# A nanobody against a DUF1540 domain: reading an interface one replacement at a time

## The target and its site

The target is a bacterial protein containing a DUF1540 domain, and the sequence shown may be only one domain of it.

Target sequence: MAMKIPHVLDCKVKSCSYNKDATCHTMAITIGQGSDPMCDTFTHLPICGGVKEAKTFVGACKMSDCSHNKNLECSAEGVHVAMKHNQPDCLTFLKR

The binder is a nanobody, a single antibody domain that makes most of its contacts through three loops, CDR1 to CDR3.

Starting binder sequence: QVQLQESGGGLVQAGGSLRLSCAASEHLDSFWALGWFRQAPGKEREFVAAITSIGGPAYYADSVKGRFTISRDNAKRTQYLQMSSLKPEDTAVYYCAAAKGYGYLIDPNDYDYWGQGTQVTVSS

Folding the sequences together gives this model.
């Protein structure tokens, strides 16, 4: 039985090197830094990063207090990432 | 200027079903997120369900997963909360909400527009 892939449905973090047209183009992201549901894969370099055909998903999630977190993996079908509180956060975070 | 109006609340027996409606004064695609929250007497307003305009899955609080379904009808400018297998603990005023800006789906402070609320009472 196939598990649902936790795709990054959109990302509004325009300053990220992996972002093009509100879409992430790296292969996978990690969510969580300290207590914040921050995209830990965020990169701001003067390079157009990523792979055009990438279907970015959440590859790991450190937010153990998120209801979607199962064994440090995301069980949500999809996530939304945008700037909140001046950081690139997973807006789908659902505190237990 | 945005107006949201809930309907469909009422008294229902435990195990029963209700469908709540929330009519909007604008096309639903003008909002980034549409949500439902509830508030029981003496408690804080809590997240129930949300859906975003770009499609994808609906999101649910753990307490309602598998029993409630959020949906929308763009032609009618209406979002719905189908509630099944209702429990007395579901008794609350239910509010629909909408956000134009990005924010946490579960945080009521991130929703810009609110309905007036509709009472749902689940008798044992």
């Amino acid at each position: 039985m196939a598990m649902k892939i936790p795709h990054v449905l959109d990302c509004k973090v325009k300053s990220c090197s992996y972002n093009k047209d509100a879409t992430c183009h790296t292969m996978a992201i990690t969510i969580g830094q300290g207590s914040d549901p921050m995209c830990d894969t965020f990169t701001h370099l003067p390079i157009c990063g990523g792979v055009k055909e990438a279907k970015t998903f959440v590859g790991a999630c450190k937010m153990s207090d998120c209801s979607h977190n199962k064994n440090l993996e995301c069980s949500a079908e999809g996530v939304h990432v945008a700037m909140k509180h001046n950081q690139p956060d997973c807006l789908t975070f659902l505190k237990r | 200027q945005v107006q949201l109006q809930e309907s469909g609340g009422g008294l229902v027996q435990a195990g029963g079903s209700l469908r709540l409606s929330c009519a909007a004064s604008e096309h639903l695609d003008s909002f980034w997120a549409l949500g439902w929250f509830r508030q029981a007497p003496g408690k804080e307003r809590e997240f129930v369900a949300a859906i975003t305009s770009i499609g994808g899955p609906a999101y649910y609080a753990d307490s309602v997963k598998g029993r409630f379904t959020i949906s929308r009808d763009n032609a009618k400018r209406t979002q719905y909360l189908q509630m099944s297998s209702l429990k007395p603990e579901d008794t609350a005023v239910y509010y629909c909400a909408a956000a134009k800006g990005y924010g946490y789906l579960i945080d009521p402070n991130d929703y810009d527009y609110w309905g007036q609320g509709t009472q749902v009472t689940v008798s044992s």

Numbering simply counts along each chain as shown and follows no antibody scheme. Every structure and every verdict below was computed by a model; nothing was measured, and whether any of these designs really binds is unknown.

The site mixes strands and loops. Its greasy patches include the target's Leu9, Leu91 and Leu94, and around them lie charged residues: Asp10, Lys12, Glu77, Lys84 and Asp89. The target's His80 sits among them, offering both a ring and polar atoms.

In the starting model, the binder's CDR1 placed Trp32 against the target's His80 and Leu91. In CDR2, Thr52 and Tyr59 both hydrogen-bonded to His80, while Ile54 and Pro57 covered the area around Leu9. In CDR3, Tyr104 met Lys84, Asp89 and Leu91, Leu105 paired backbone to backbone with Leu91, and Asp110 formed a salt bridge with Lys84. From the framework, Phe47 rested on Leu94.

Each trial below was built on the running best, the strongest design up to that point.

## Trial 1: proline 57 to alanine, leucine 105 to proline

With both replacements in place, predicted affinity fell sharply, and the running best stayed the starting design. Pro57, in CDR2, had covered the target's Leu9 and Glu77; Leu105, in CDR3, had shared a backbone hydrogen bond with Leu91. The model found no placement it could trust, so the new contacts cannot be read. Proline's rigid ring may have suited a backbone-bonded position poorly, but the pair cannot be separated.

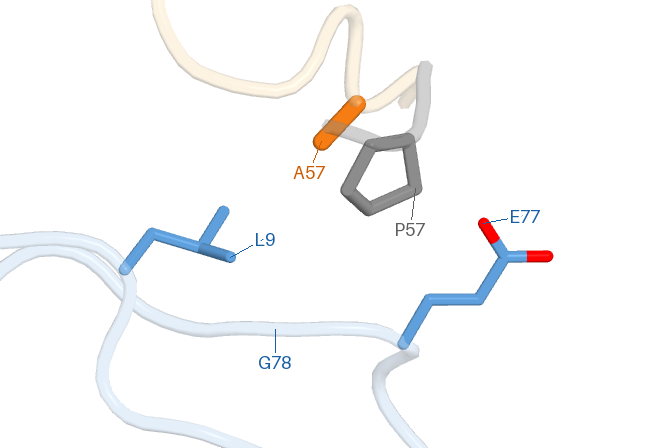
Proline 57 to alanine in close-up, with the old side chain in gray, the new one in orange and the target's Leu9, Glu77 and Gly78 in blue. Only one of the repeated predictions is pictured each time, with dashes for its possible hydrogen bonds; some don't hold up in repeat predictions, and the text doesn't count them.

## Trial 2: glycine 103 to tyrosine

This single replacement underperformed the running best in silico by a wide margin and was not kept. Gly103, in CDR3, had made only light contact with the target's Lys84 and Leu91. No reliable pose emerged for Tyr103. A likely reason is size: a bulky ring had to fit where there had been no side chain at all.

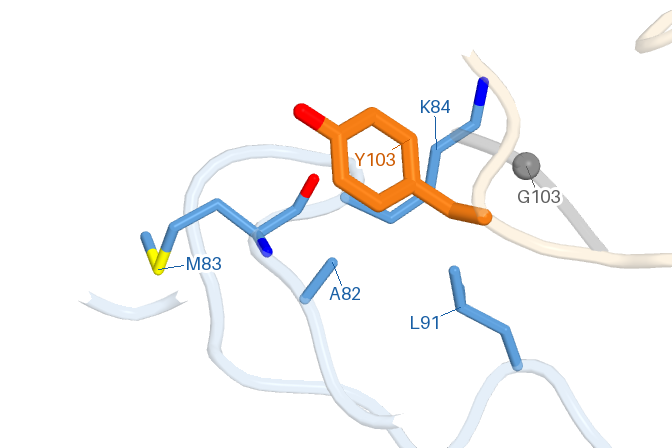
Glycine 103 to tyrosine, laid onto the earlier design's pose, with the target's Ala82, Met83, Lys84 and Leu91.

## Trial 3: glycine 56 to aspartate, alanine 58 to serine

Together these CDR2 replacements raised predicted affinity, and the variant became the running best. Asp56 made no steady contact, where Gly56 had only grazed the target's Leu9. Position 58 went from no steady contact to a hydrogen bond from its backbone to Glu77.

Other binder residues shifted too. Asp62 exchanged a hydrogen bond with the target's Ser67 for a salt bridge with Arg96, and Tyr102 gained contact and a hydrogen bond with Asp10, while Tyr59 no longer packed against His80. The new polar and charged contacts plausibly outweighed the losses, but neither replacement can claim the credit alone.

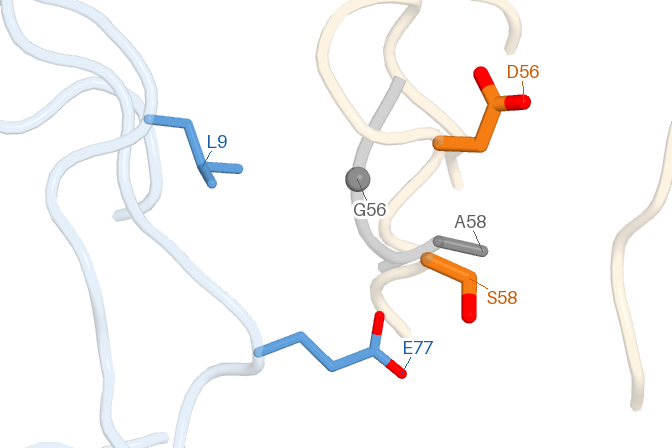
Glycine 56 to aspartate and alanine 58 to serine, with the target's Leu9 and Glu77.

## Trial 4: leucine 105 to isoleucine

Predicted affinity was essentially unchanged, so the running best stayed as it was. Ile105 kept the backbone pairing with the target's Leu91 and rested against Thr92. Elsewhere, Asp62 regained a hydrogen bond to Ser67, and Pro57 lost its contact with Glu77. Leucine and isoleucine are equally greasy and alike in size, which probably explains the tie.

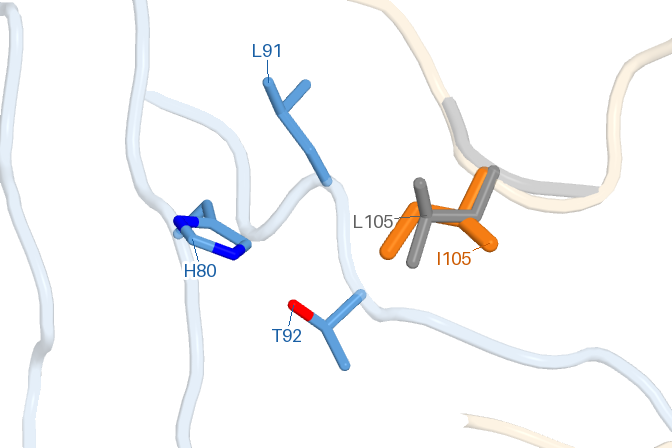
Leucine 105 to isoleucine, with the target's His80, Leu91 and Thr92.

## Trial 5: threonine 52 to glutamine, serine 58 to asparagine

This pair sent predicted affinity down steeply, and it was dropped. In the running best, Thr52 both touched and hydrogen-bonded to the target's His80, while Ser58 used its backbone to reach Glu77. The variant's pose was too uncertain to interpret. Both new side chains are larger than the old ones and may have crowded CDR2, though the trial cannot say which mattered.

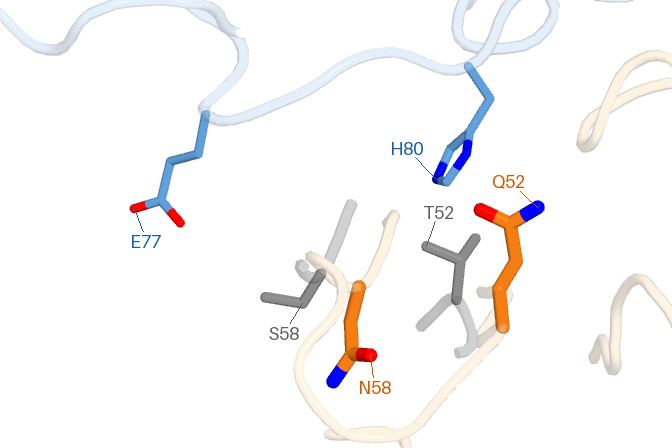
Threonine 52 to glutamine and serine 58 to asparagine, with the target's Glu77 and His80.

## Trial 6: tyrosine 102 to serine, leucine 105 to phenylalanine

The double variant fell far short of the running best in silico and was set aside. Tyr102 had lain across the target's Asp10, Lys12, Ala82 and Leu91, with a hydrogen bond to Asp10, and Leu105 had held its backbone bond to Leu91. The model gave no dependable pose. Serine is much smaller than tyrosine and could have left that surface poorly covered, but phenylalanine 105 may equally have been at fault.

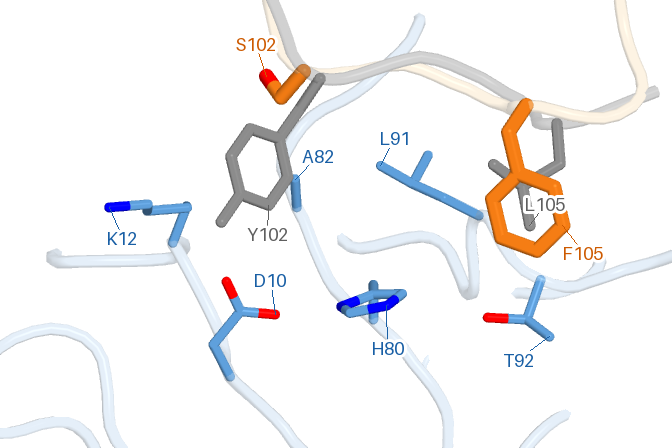
Tyrosine 102 to serine and leucine 105 to phenylalanine, laid onto the earlier design's pose, with the target's Asp10, Lys12, His80, Ala82, Leu91 and Thr92.

## Trial 7: tyrosine 102 to aspartate

Predicted affinity rose, and this variant became the running best. Asp102 gave up tyrosine's contacts with the target's Asp10 but still lay against Lys12, Ala82 and Leu91, and it added a salt bridge with Lys12. The probable reason is charge: a negative side chain now faced a positive one. Because this was a single replacement, the gain belongs to it.

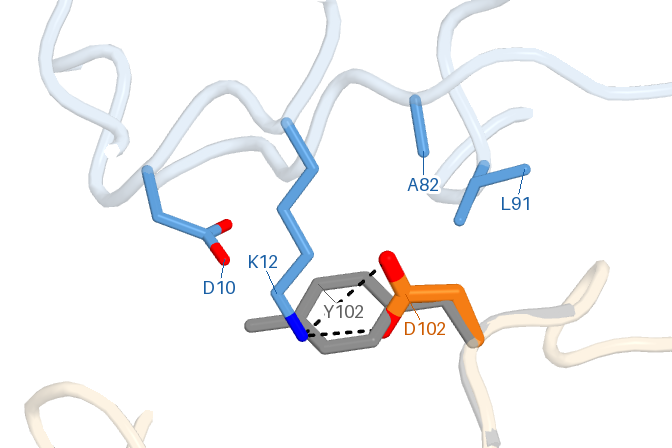
Tyrosine 102 to aspartate, with the target's Asp10, Lys12, Ala82 and Leu91.

## Trial 8: tyrosine 104 to histidine

Here the variant underperformed in silico by a large margin, leaving the running best in place. Tyr104 had packed against the target's Lys84, His85 and Leu91 and hydrogen-bonded to Asp89. No trustworthy pose was found for His104. Histidine is aromatic and polar too, but smaller, so it may have filled the space less well.

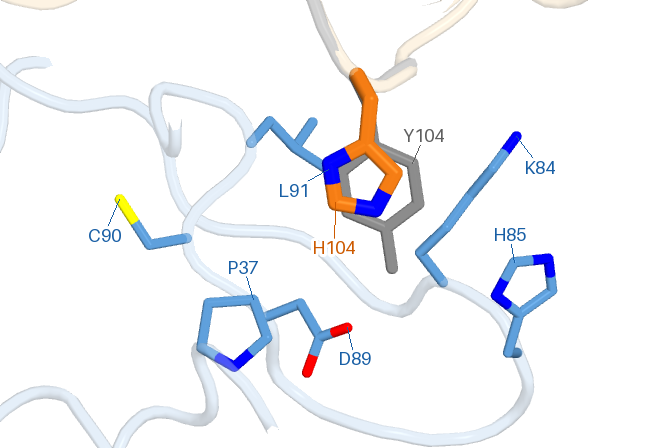
Tyrosine 104 to histidine, laid onto the earlier design's pose, with the target's Pro37, Lys84, His85, Asp89, Cys90 and Leu91.

## Trial 9: leucine 105 to isoleucine, retested

Tried again, now alongside Asp102, the replacement left predicted affinity about level, and it was not carried forward. Both side chains rested on the target's Thr92, and both residues kept the backbone bond to Leu91. With size and greasiness so similar, a near tie is unsurprising.

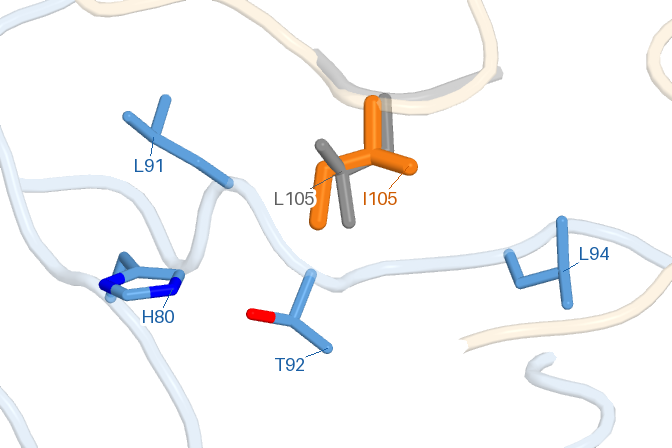
Leucine 105 to isoleucine in the later design, with the target's His80, Leu91, Thr92 and Leu94.

## Trial 10: leucine 105 to glycine

Predicted affinity dropped severely, and the running best was unchanged. Leu105 had combined its backbone bond to the target's Leu91 with side-chain packing on Thr92. Glycine has no side chain to supply that packing, which may be why the model could not place the variant with confidence. As a lone replacement, this ties the loss to position 105.

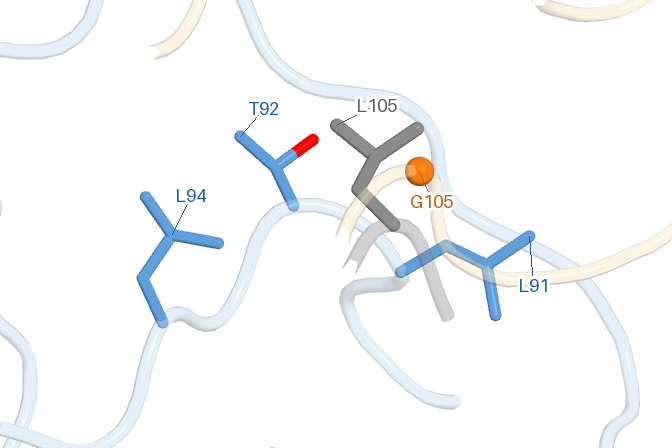
Leucine 105 to glycine, laid onto the earlier design's pose, with the target's Leu91, Thr92 and Leu94.

## Trial 11: tyrosine 104 to threonine

This variant, too, was far weaker than the running best by prediction, and it was discarded. Tyr104 still had the same role, touching the target's Lys84, His85 and Leu91 and bonding to Asp89. The replacement's pose could not be trusted. Threonine keeps a hydroxyl group but has no ring and much less bulk, so lost coverage is the likeliest explanation.

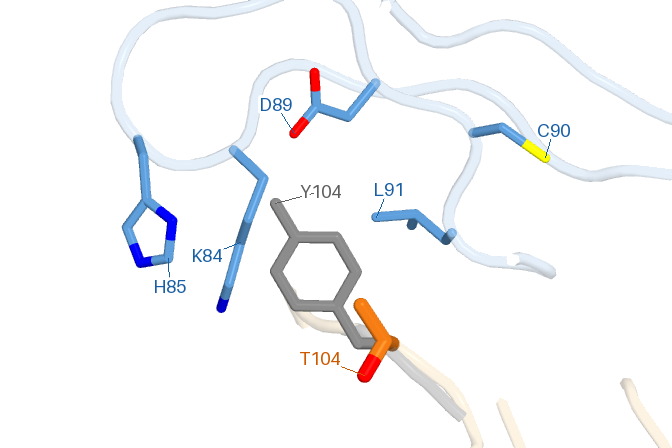
Tyrosine 104 to threonine, laid onto the earlier design's pose, with the target's Lys84, His85, Asp89, Cys90 and Leu91.

## Trial 12: threonine 52 to tyrosine, tyrosine 104 to tryptophan

The pair caused a large fall in predicted affinity, so neither replacement was kept. Thr52 had held the target's His80 by contact and hydrogen bond, and Tyr104 had served Lys84, His85, Leu91 and Asp89. Again, no firm pose resulted. Both newcomers are bulkier than what they replaced, so crowding is possible at either position, or at both.

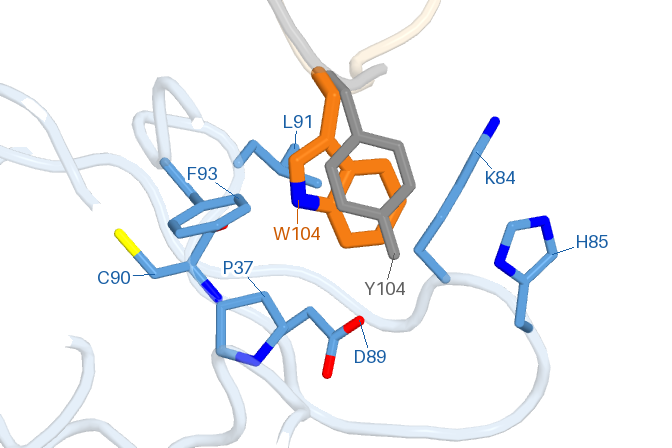
Tyrosine 104 to tryptophan, laid onto the earlier design's pose, with the target's Pro37, Lys84, His85, Asp89, Cys90, Leu91 and Phe93.

## Trial 13: tryptophan 32 to phenylalanine, isoleucine 106 to glycine

These two replacements together outperformed the running best in silico and took its place. Phe32 stayed against the target's His80 and Leu91, just as Trp32 had. Gly106 kept only a faint touch on Leu94, where Ile106 had packed. The listed contacts therefore do not explain the gain, and the trial cannot assign it to either position.

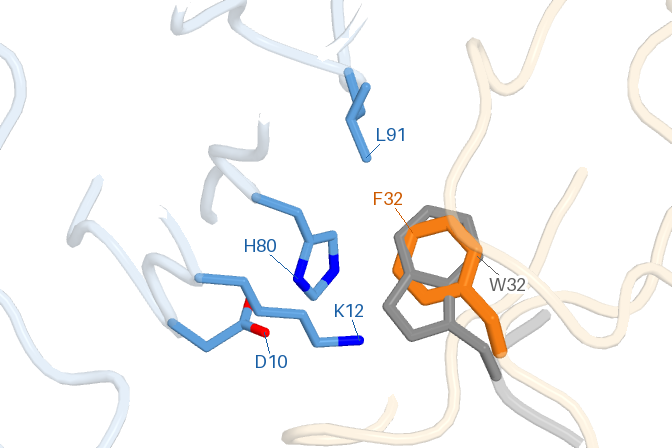
Tryptophan 32 to phenylalanine, with the target's Asp10, Lys12, His80 and Leu91.

## Trial 14: phenylalanine 32 to tryptophan, isoleucine 54 to phenylalanine

Predicted affinity fell clearly, though the model still produced a readable interface; the running best held. Trp32 again met the target's His80 and Leu91. Phe54 stayed on Leu9 but lost the contact Ile54 had made with Asp10. That loss may have contributed, yet the return of tryptophan could also have cost something.

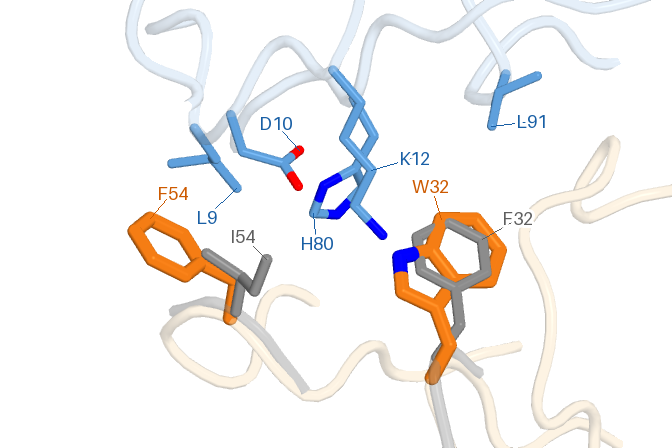
Phenylalanine 32 to tryptophan and isoleucine 54 to phenylalanine, with the target's Leu9, Asp10, Lys12, His80 and Leu91.

## Trial 15: proline 57 to arginine, tyrosine 59 to serine

The combination did far worse than the running best by prediction and went no further. Arg57 still covered the target's Leu9. Tyr59 had packed on His68 and Thr92 and hydrogen-bonded to the backbone of Gly78; Ser59 merely grazed His68, Thr92 and Leu94. The backbone bond from Ser58 to Glu77 also disappeared. New contacts from Ile54 to His80 and from Tyr104 to Pro37 did not make up the difference. Serine's small size probably hurt, although arginine's share is unknown.

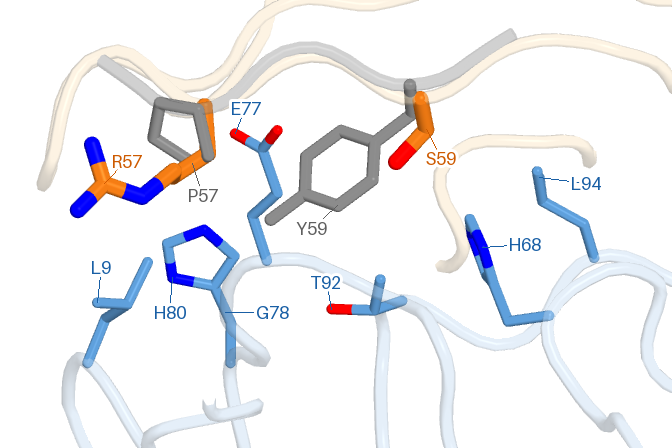
Proline 57 to arginine and tyrosine 59 to serine, with the target's Leu9, His68, Glu77, Gly78, His80, Thr92 and Leu94.

## Trial 16: serine 58 to threonine, glycine 103 to alanine

Predicted affinity stayed roughly where it was, so the running best was retained. Thr58 kept the backbone bond to the target's Glu77 and added a second hydrogen bond to it. Ala103 touched Leu91 lightly, much as glycine had. Both changes add little bulk, which fits the small effect.

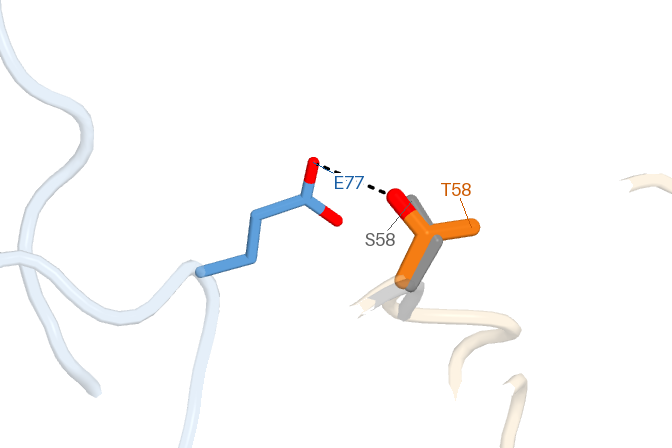
Serine 58 to threonine, with the target's Glu77.

## The overall best

The overall best was the design from trial 13. It carries Phe32, Asp56, Ser58, Asp102 and Gly106, and its predicted affinity was far above that of the starting design, with a confidently modelled interface.

Final binder sequence: QVQLQESGGGLVQAGGSLRLSCAASEHLDSFFALGWFRQAPGKEREFVAAITSIGDPSYYADSVKGRFTISRDNAKRTQYLQMSSLKPEDTAVYYCAAAKGDGYLGDPNDYDYWGQGTQVTVSS

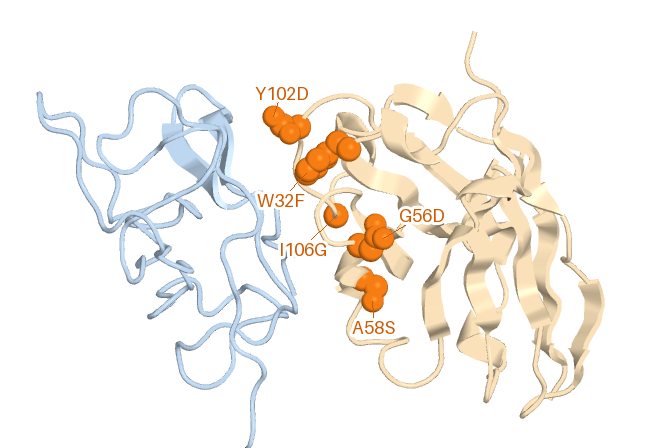
The whole final complex, with the target in pale blue, the binder in pale orange and the side chains that differ from the start as orange spheres.

## What this target wants from a binder

The predictions favor a CDR3 that anchors on the target's Leu91 and its charged neighbors. Position 104 is best left as tyrosine: histidine and threonine each failed alone, and tryptophan failed in a pair. Position 105 wants a medium-sized greasy side chain. Leucine and isoleucine were interchangeable, glycine was costly, and proline and phenylalanine appeared only in failed pairs. At 102, aspartate facing the target's Lys12 is the clearest single gain. Position 103 is best kept small, since alanine was tolerated in a pair but tyrosine was not.

In CDR2, the predictions favor keeping Thr52 on His80 and Tyr59 against His68, Thr92 and Gly78, though the evidence for both comes only from paired replacements. Ile54 and Pro57 cover Leu9, and their alternatives were likewise tested only in pairs. A small serine or threonine at 58 is compatible with the bond to Glu77, while asparagine fared badly in company.

Phenylalanine at 32 and glycine at 106 are favored as a pair, for reasons the contacts do not reveal. Phe47, Asp62 and Asp110 were never replaced; their contacts with Leu94, Arg96 and Lys84 are reasons to keep them, not proof of their worth. The broad lesson is to match the target's charges, keep the well-fitted tyrosines, and avoid adding bulk where the binder's loops already lie close.